# Designing a minibinder for N-acetyltransferase GCN5

The target is N-acetyltransferase GCN5 from Streptococcus pseudoporcinus.

Target sequence: MGHVTVFAEDADKTEGSFACMVVIRELDSSEVDRVAEIWLKMNKITHDYIDSSFWDKNLAEVRSQFLESEIYVAVDKQNICGFIGLTGEFVAGLFVETHYQSKGIGKQLLNTAKHYHTHLDLHVYSANQKAIKFYLSQGFEIDSVGVDASTNQKEYLLSW

Starting binder: SEVERVRARHAERLARREEELQRADPNSPEGKRLAALNLADESEYYKEVARAAERGGEPYAEVRAQALRELFELLMRLGIQV

Predicted structure:
Amino acid sequence: MGHVTVFAEDADKTEGSFACMVVIRELDSSEVDRVAEIWLKMNKITHDYIDSSFWDKNLAEVRSQFLESEIYVAVDKQNICGFIGLTGEFVAGLFVETHYQSKGIGKQLLNTAKHYHTHLDLHVYSANQKAIKFYLSQGFEIDSVGVDASTNQKEYLLSW
Amino acid sequence: SEVERVRARHAERLARREEELQRADPNSPEGKRLAALNLADESEYYKEVARAAERGGEPYAEVRAQALRELFELLMRLGIQV
Repeated sequence: MGHVTVFAEDADKTEGSFACMVVIRELDSSEVDRVAEIWLKMNKITHDYIDSSFWDKNLAEVRSQFLESEIYVAVDKQNICGFIGLTGEFVAGLFVETHYQSKGIGKQLLNTAKHYHTHLDLHVYSANQKAIKFYLSQGFEIDSVGVDASTNQKEYLLSW
Repeated sequence: SEVERVRARHAERLARREEELQRADPNSPEGKRLAALNLADESEYYKEVARAAERGGEPYAEVRAQALRELFELLMRLGIQV
């Protein structure tokens, strides 16, 4: 199953857009180490209260799962700068490298998922207000409110 | 089975963990420390289930796959950054 980028041609013809000019495409199996590196680095920065060895210990399993998952990458001149991972209709994760954030890459990744899915769900912690505002701006709605038993953090189930 | 024993041990740990977590403010340093410990415990649990299922052979193939999916989703959810 080939997912082709919509955004490379749109980027060439878009006027007045804030979107970064990236290509969105499916992950190639040779690129698994690169997306795993993004996953590792971003989690170590974001969750500095968690021992960094936790992430190192889980790297092999994440790498293995990337090969079996629906993943699209954002590519800036052959440099992967972000990715979205799905399990069925569930957005498992959406990562954009720090210096590429707030340039519309998250939107481009999510739009690719929307091209191939008629419905999407995800969880987001209530404390992550930036992500909540992003998903609401992308047409997601709050479906329910709960508590993640793993962390005791309040979370929303968002649905598109 | 080995899978069943792993699951039974986790159920006991889950009950204790939920009591500890409910007593702490999740946004406090103590709440965050408890969450980090619980995440470590859960990730090891899913790996333990997967290993036990692998040793159990073909009848447990779906159990193994499910444990690895749960682990993946747990690890990916924490890093949503846009």

Every structure here is computed, and every effect on binding is judged from those models rather than measured.

## Helix 2 and the binder's tail

The first candidate alters the binder by putting arginine in place of Lys47, in helix 2. Its predicted grip on the target stays about as it was. Arginine keeps lysine's positive charge and its hydrogen bond to the target's Asn58, and also rests against the target's Lys57, while a few contacts elsewhere lapse. The starting design remains the reference, the best design so far.

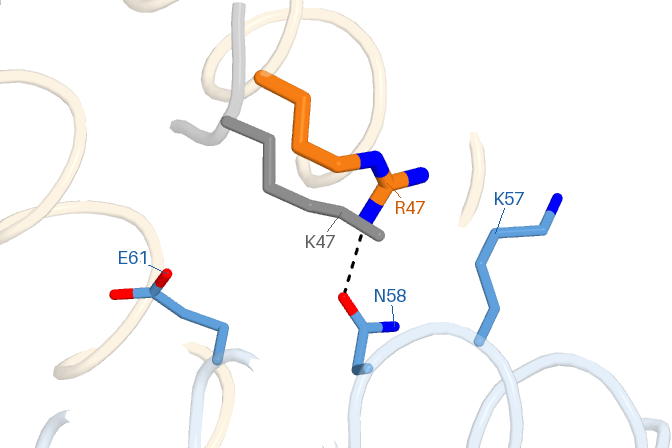
Arginine in place of Lys47, with the old side chain gray, the new one orange and the target's Lys57, Asn58 and Glu61 blue. Only one of the repeated predictions is pictured each time, with dashes for its possible hydrogen bonds; the description keeps to bonds found in a majority of the models.

A variant with asparagine in place of Ala40, leucine in place of Ile80 and asparagine in place of Gln81 is predicted to bind better. In helix 2, Asn40 keeps alanine's contact with the target's Phe54, and its amide adds a hydrogen bond to the target's Lys57. The tail loses ground: Ile80 and Gln81 engage the target's Asn128, Tyr135, Met42, Thr46, Leu94 and Val96, whereas their replacements only graze Leu94. The new bond may help, but no mutation is isolated. All three enter the reference.

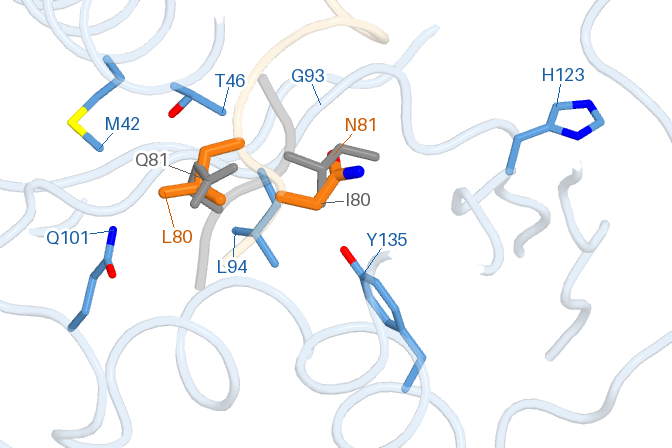
Leucine in place of Ile80 and asparagine in place of Gln81, with the target's Met42, Thr46, Leu94 and Tyr135.

The next candidate has lysine in place of Glu42 and glutamine in place of Val82. Of it and the reference, the better predicted binder is the candidate. Position 42 reverses its charge yet still hydrogen-bonds to the target's Ser150, whose hydroxyl can both donate and accept. The terminal residue moves from the target's Leu94 and Phe134 to Phe7. These contacts do not clearly explain the gain. Both mutations are carried forward.

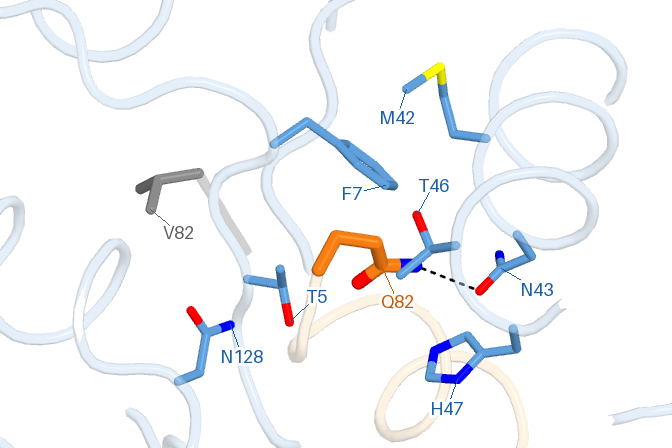
Glutamine in place of Val82, with the old binder laid onto the new pose, near the target's Thr5, Phe7 and Met42.

Introduced together, threonine in place of Asn27, phenylalanine in place of Leu39 and leucine in place of Asn81 give a severely compromised predicted affinity. The binder's loop after helix 1 loses its hydrogen bonds to the target's Gln153, and position 81 loses its backbone bond to the target's Asn128. Phe39 keeps leucine's partners on the target, Phe54 and Thr151, and adds Ile50 and Ser150. The blame cannot be apportioned, and the reference stands.

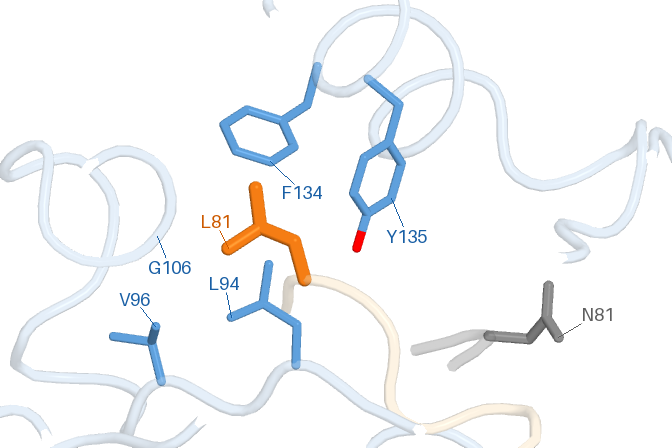
Leucine in place of Asn81, with the old binder laid onto the new pose, near the target's Leu94, Phe134 and Tyr135.

Alanine in place of Ser43, with threonine in place of Leu80, renders the binder neither more nor less potent in the prediction. Alanine settles against the target's Phe54, which serine only brushes. Leu80, which in the current reference lies on the target's Ala92 and Gly93, gives way to a shorter residue that skims that strand. A small gain may offset a small loss, or neither may matter. Neither is kept.

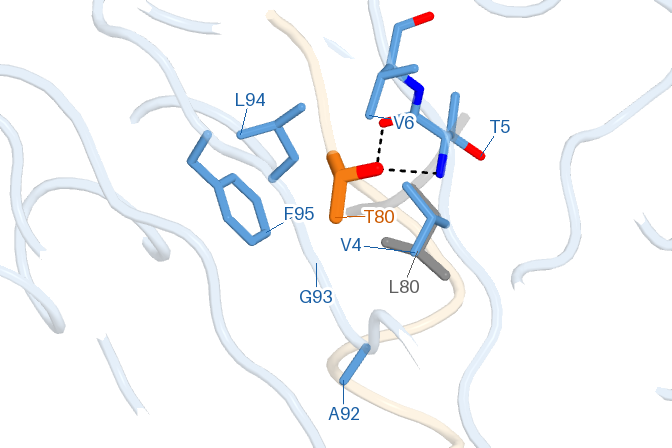
Threonine in place of Leu80, with the target's Val6, Ala92, Gly93, Leu94 and Phe95.

The sequence containing arginine in place of Lys32, serine in place of Leu80 and valine in place of Gln82 binds with essentially unchanged modelled tightness. Arginine lies against the target's Tyr49, as lysine does. Ser80 gives up leucine's strand contacts, and Val82 trades the target's Phe7 for a backbone hydrogen bond to Lys130. The tail appears able to change partners cheaply. The reference is unchanged.

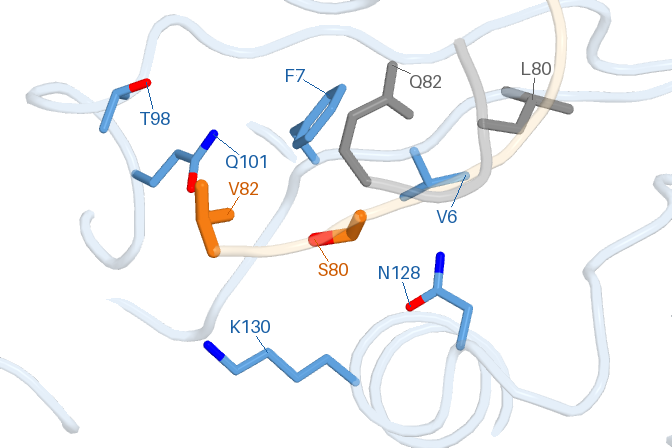
Serine in place of Leu80 and valine in place of Gln82, with the old binder laid onto the new pose, near the target's Phe7, Asn128 and Lys130.

## Around the target's Ser150 and Thr151

The binder is next altered by arginine in place of Leu39 alone. Its predicted grip is greatly loosened, and the mutation is dropped. Leucine, in helix 2, bridges the target's Phe54 and Thr151. Arginine reaches Ile50 and Phe54 but leaves Thr151, and the binder's Lys42 loses its bond to the target's Ser150. A long, charged side chain probably fits poorly where a compact hydrophobic one joins two target surfaces.

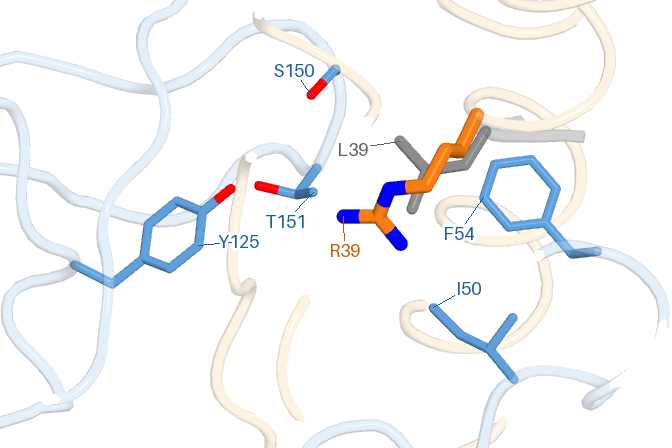
Arginine in place of Leu39, with the target's Ile50, Phe54, Ser150 and Thr151.

The variant with asparagine in place of Leu21, in helix 1, is expected to bind worse. Both residues make a backbone hydrogen bond to the target's Asn152. Asparagine adds one to the backbone of Ser150 but loses leucine's close fit against Thr151 and Asn152. The polar bond apparently does not repay that loss, perhaps because an amide must shed water to form it. Leucine stays.

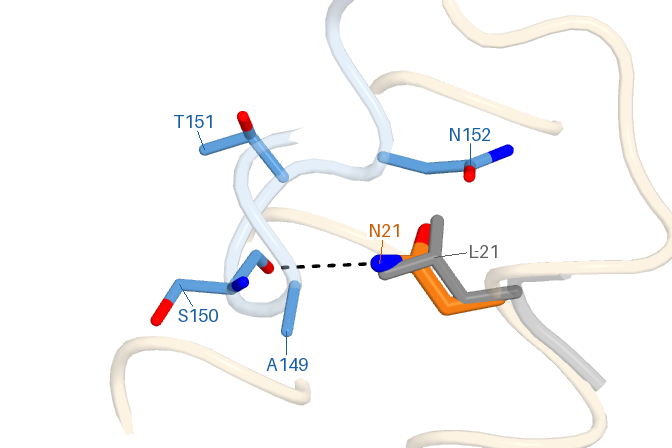
Asparagine in place of Leu21, with the target's Ser150, Thr151 and Asn152.

Another candidate has serine in place of Asn38 and glutamine in place of Leu80. Between it and the reference, neither is predicted to be the better binder. Serine's hydroxyl preserves asparagine's hydrogen bond to the backbone of the target's Ser150. Gln80 exchanges leucine's nonpolar contacts for hydrogen bonds to the target's Asn128 and Tyr135, another sign that this position is permissive. Neither mutation is adopted.

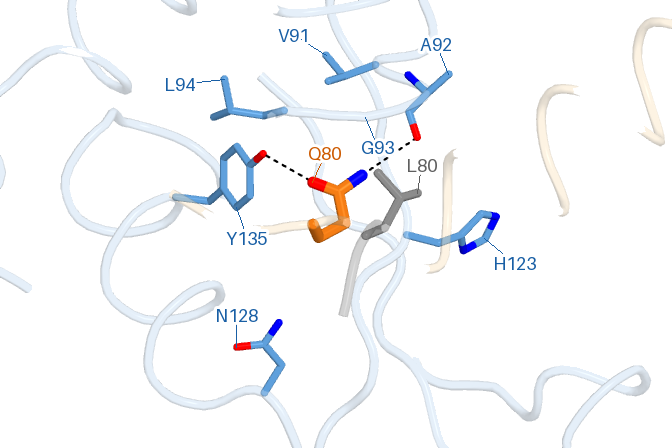
Glutamine in place of Leu80, with the target's Ala92, Gly93, Asn128 and Tyr135.

## Helix 3 and its neighbours

Introduced into helix 3, tryptophan in place of Glu73 leaves the predicted affinity conserved. Glutamate has no lasting partner in the reference, while the large indole ring covers the target's Thr87, Phe90 and Ala92. There is evidently room, but extra contact brings no clear benefit, so Glu73 remains.

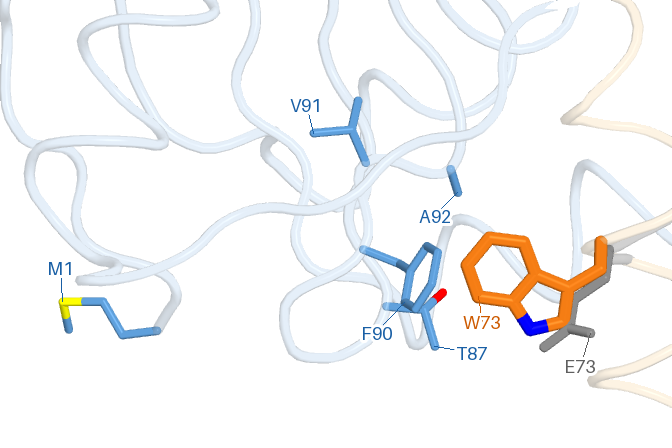
Tryptophan in place of Glu73, with the target's Thr87, Phe90 and Ala92.

Phenylalanine in place of Leu21, with tyrosine in place of Arg77, renders the binder less potent in the model. Phe21 retains leucine's contacts and adds the target's Ser150. Tyr77 leaves the target's Asp148 to lie against Tyr125 and hydrogen-bond with it. Removing a positive charge beside an aspartate may be costly, though the ring at position 21 could also be responsible. Both are discarded.

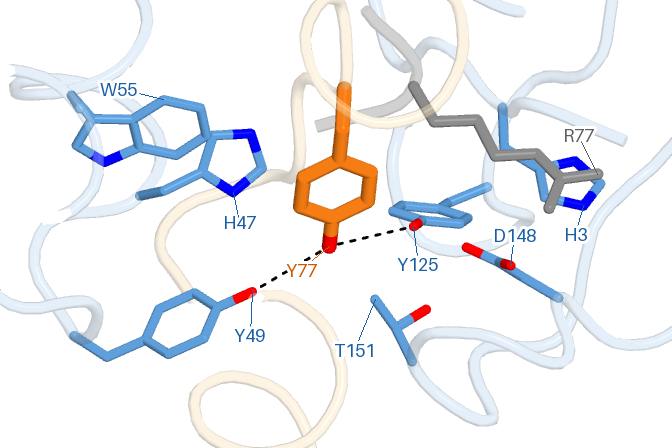
Tyrosine in place of Arg77, with the target's Tyr125, Asp148 and Thr151.

The sequence containing arginine in place of Glu18, glycine in place of Leu75 and serine in place of Gly79 is predicted to bind more loosely. Position 18, in helix 1, hardly meets the target either way. Leu75 nestles against the target's Phe54, Asn58 and Val62, a space glycine cannot fill, and glycine also tends to destabilize helices. Ser79 contacts the target's Phe95 but loses the backbone bond to Asn43. Removing leucine is a plausible cause, though not isolated. The reference holds.

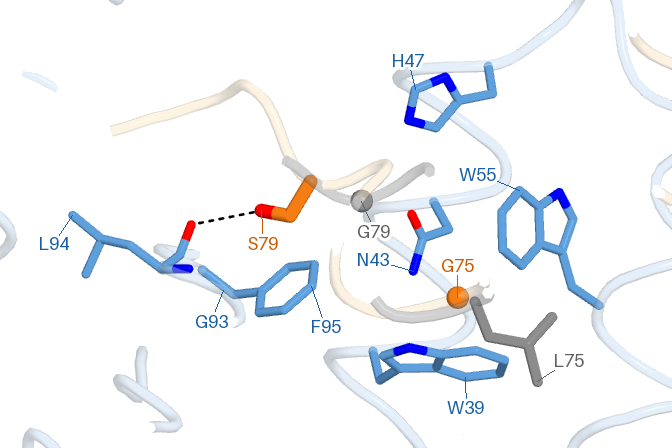
Glycine in place of Leu75 and serine in place of Gly79, with the target's Trp39, Asn43, Trp55 and Phe95.

With histidine in place of Gln22 and threonine in place of Leu39, the binder's modelled grip is loosened. Position 22 only brushes the target's Asn152, before and after. Threonine keeps the target's Phe54 but no longer reaches Thr151. Every candidate replacing Leu39, whether with something larger, charged or smaller, fares worse, which suggests that leucine's size and shape matter, although only arginine is tested alone. Neither mutation is retained.

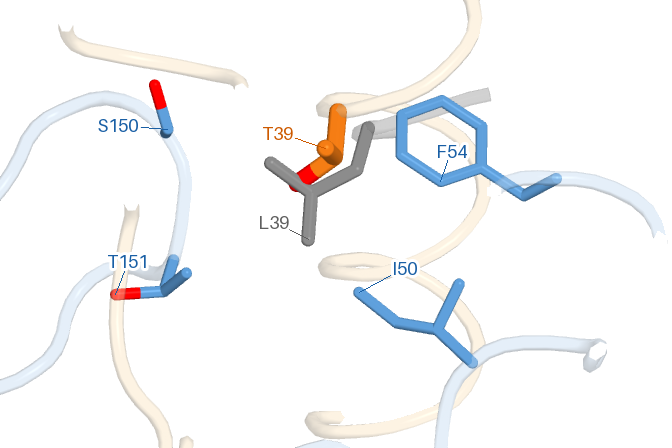
Threonine in place of Leu39, with the target's Ile50, Phe54 and Thr151.

A variant with methionine in place of Asn40, asparagine in place of Arg77 and glutamine in place of Gly79 is predicted to bind worse. Met40 contacts the target's Phe54 but forfeits the hydrogen bond to Lys57. Asn77 leaves the target's Asp148 for Gly2 and His3, and Gln79 loses glycine's backbone bond to the target's Asn43. Any of these losses could contribute, and the reference is kept.

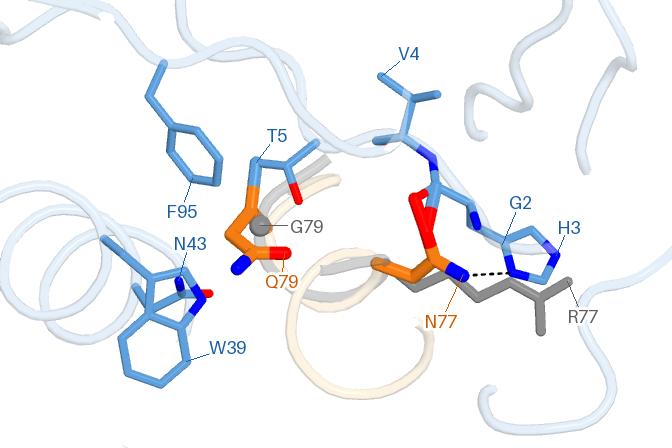
Asparagine in place of Arg77 and glutamine in place of Gly79, with the target's Gly2, His3 and Asn43.

## The end of helix 1 and the core of helix 3

Of the reference and a candidate with glutamate in place of Gln22, neither comes out as the better predicted binder. Both side chains make only glancing contact with the target's Asn152, so the added charge probably faces mostly solvent. Gln22 stays.

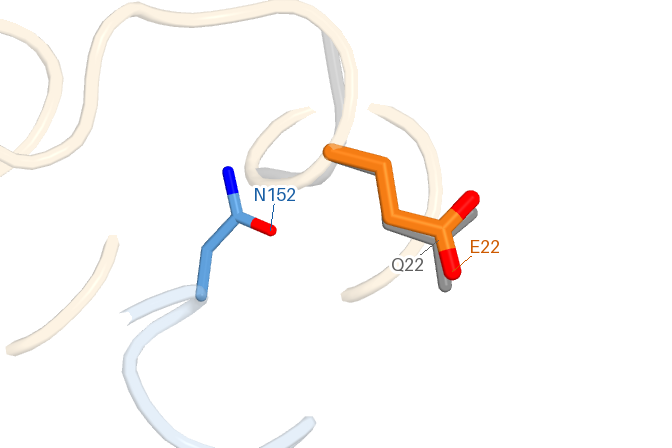
Glutamate in place of Gln22, with the target's Asn152.

Introduced together, isoleucine in place of Glu18, glutamine in place of Pro26 and tyrosine in place of Glu73 give a sharply reduced predicted affinity. Ile18 finds no partner, while Tyr73 meets the target's Phe90 and Ala92 and hydrogen-bonds to His123. Gln26 loses proline's contacts with the target's Asn152 and Gln153, and the binder's Leu21 detaches too. Proline's rigid ring may hold this loop in shape, but its role is not isolated. None is carried forward.

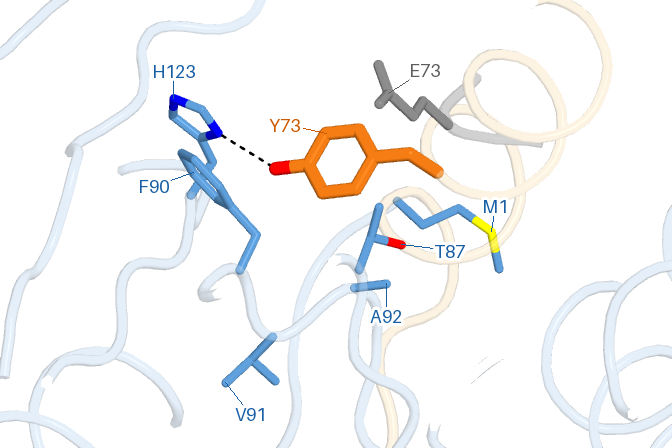
Tyrosine in place of Glu73, with the target's Phe90, Ala92 and His123.

Lysine in place of Phe72 renders the binder far less potent in the prediction. The phenyl ring sits against the target's Gln65 and Phe66. With lysine, the complex cannot be modelled reliably, so there are no new contacts to read. The ring probably anchors helix 3 in a way that a flexible, charged chain cannot. Phe72 is retained.

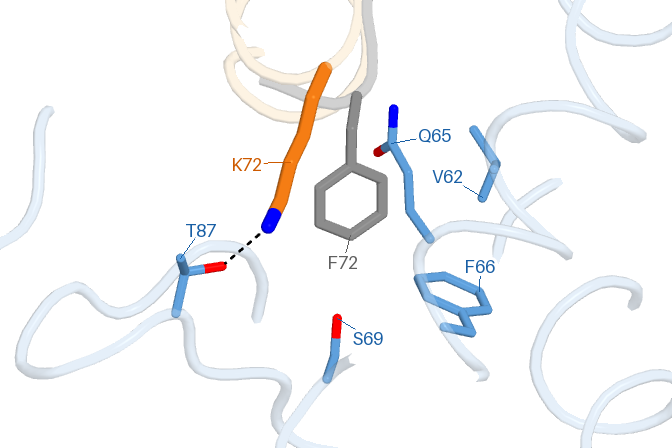
Lysine in place of Phe72, with the target's Val62, Gln65 and Phe66.

The sequence containing tyrosine in place of Met76 is predicted to bind more tightly. Methionine touches the target's Phe66, Ala92 and Phe95. Tyrosine keeps Ala92 and hydrogen-bonds to Gln65, while the binder's Phe72 shifts from the target's Phe66 toward Glu61 and Val62. This single mutation earns the credit, plausibly because it combines a nonpolar ring with a well-placed hydroxyl. It becomes the reference.

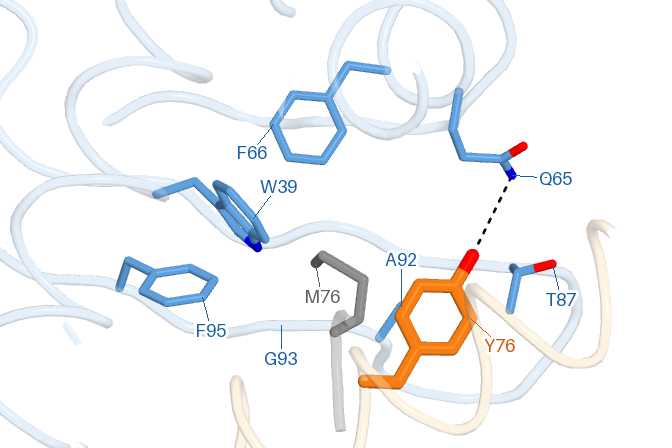
Tyrosine in place of Met76, with the target's Gln65, Phe66, Ala92 and Phe95.

## The whole interface

That candidate is the best overall. It carries Asn40, Lys42, Tyr76, Leu80, Asn81 and Gln82, and is predicted to bind far better than the starting design, with a confidently modelled interface.

Final binder: SEVERVRARHAERLARREEELQRADPNSPEGKRLAALNLNDKSEYYKEVARAAERGGEPYAEVRAQALRELFELLYRLGLNQ

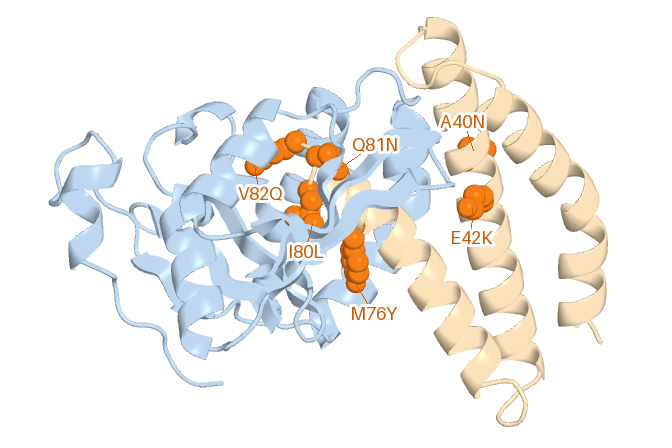
The final complex, with the target pale blue, the binder pale orange and side chains that differ from the start as orange spheres.

The predictions favor hydrophobic anchors on all three binder helices: Leu21 against the target's Thr151 and Asn152, Leu39 between its Phe54 and Thr151, and Phe72 against its Val62 and Gln65. They also favor tyrosine at binder position 76, bonding to the target's Gln65.

With less certainty, since these positions change only alongside others, they favor the binder's Leu75 on the target's Trp39 and Phe54, Pro26 and Asn27 at its Gln153, Asn40 at its Lys57, Arg77 by its acidic Asp148 and Glu155, and glycine at binder position 79.

Binder positions 22, 32, 38, 43, 47, 73, 80 and 82 accept at least some substitutions with little predicted effect. The models argue most clearly against a positive charge at binder position 39 or 72, and against trading Leu21's snug fit for a polar bond.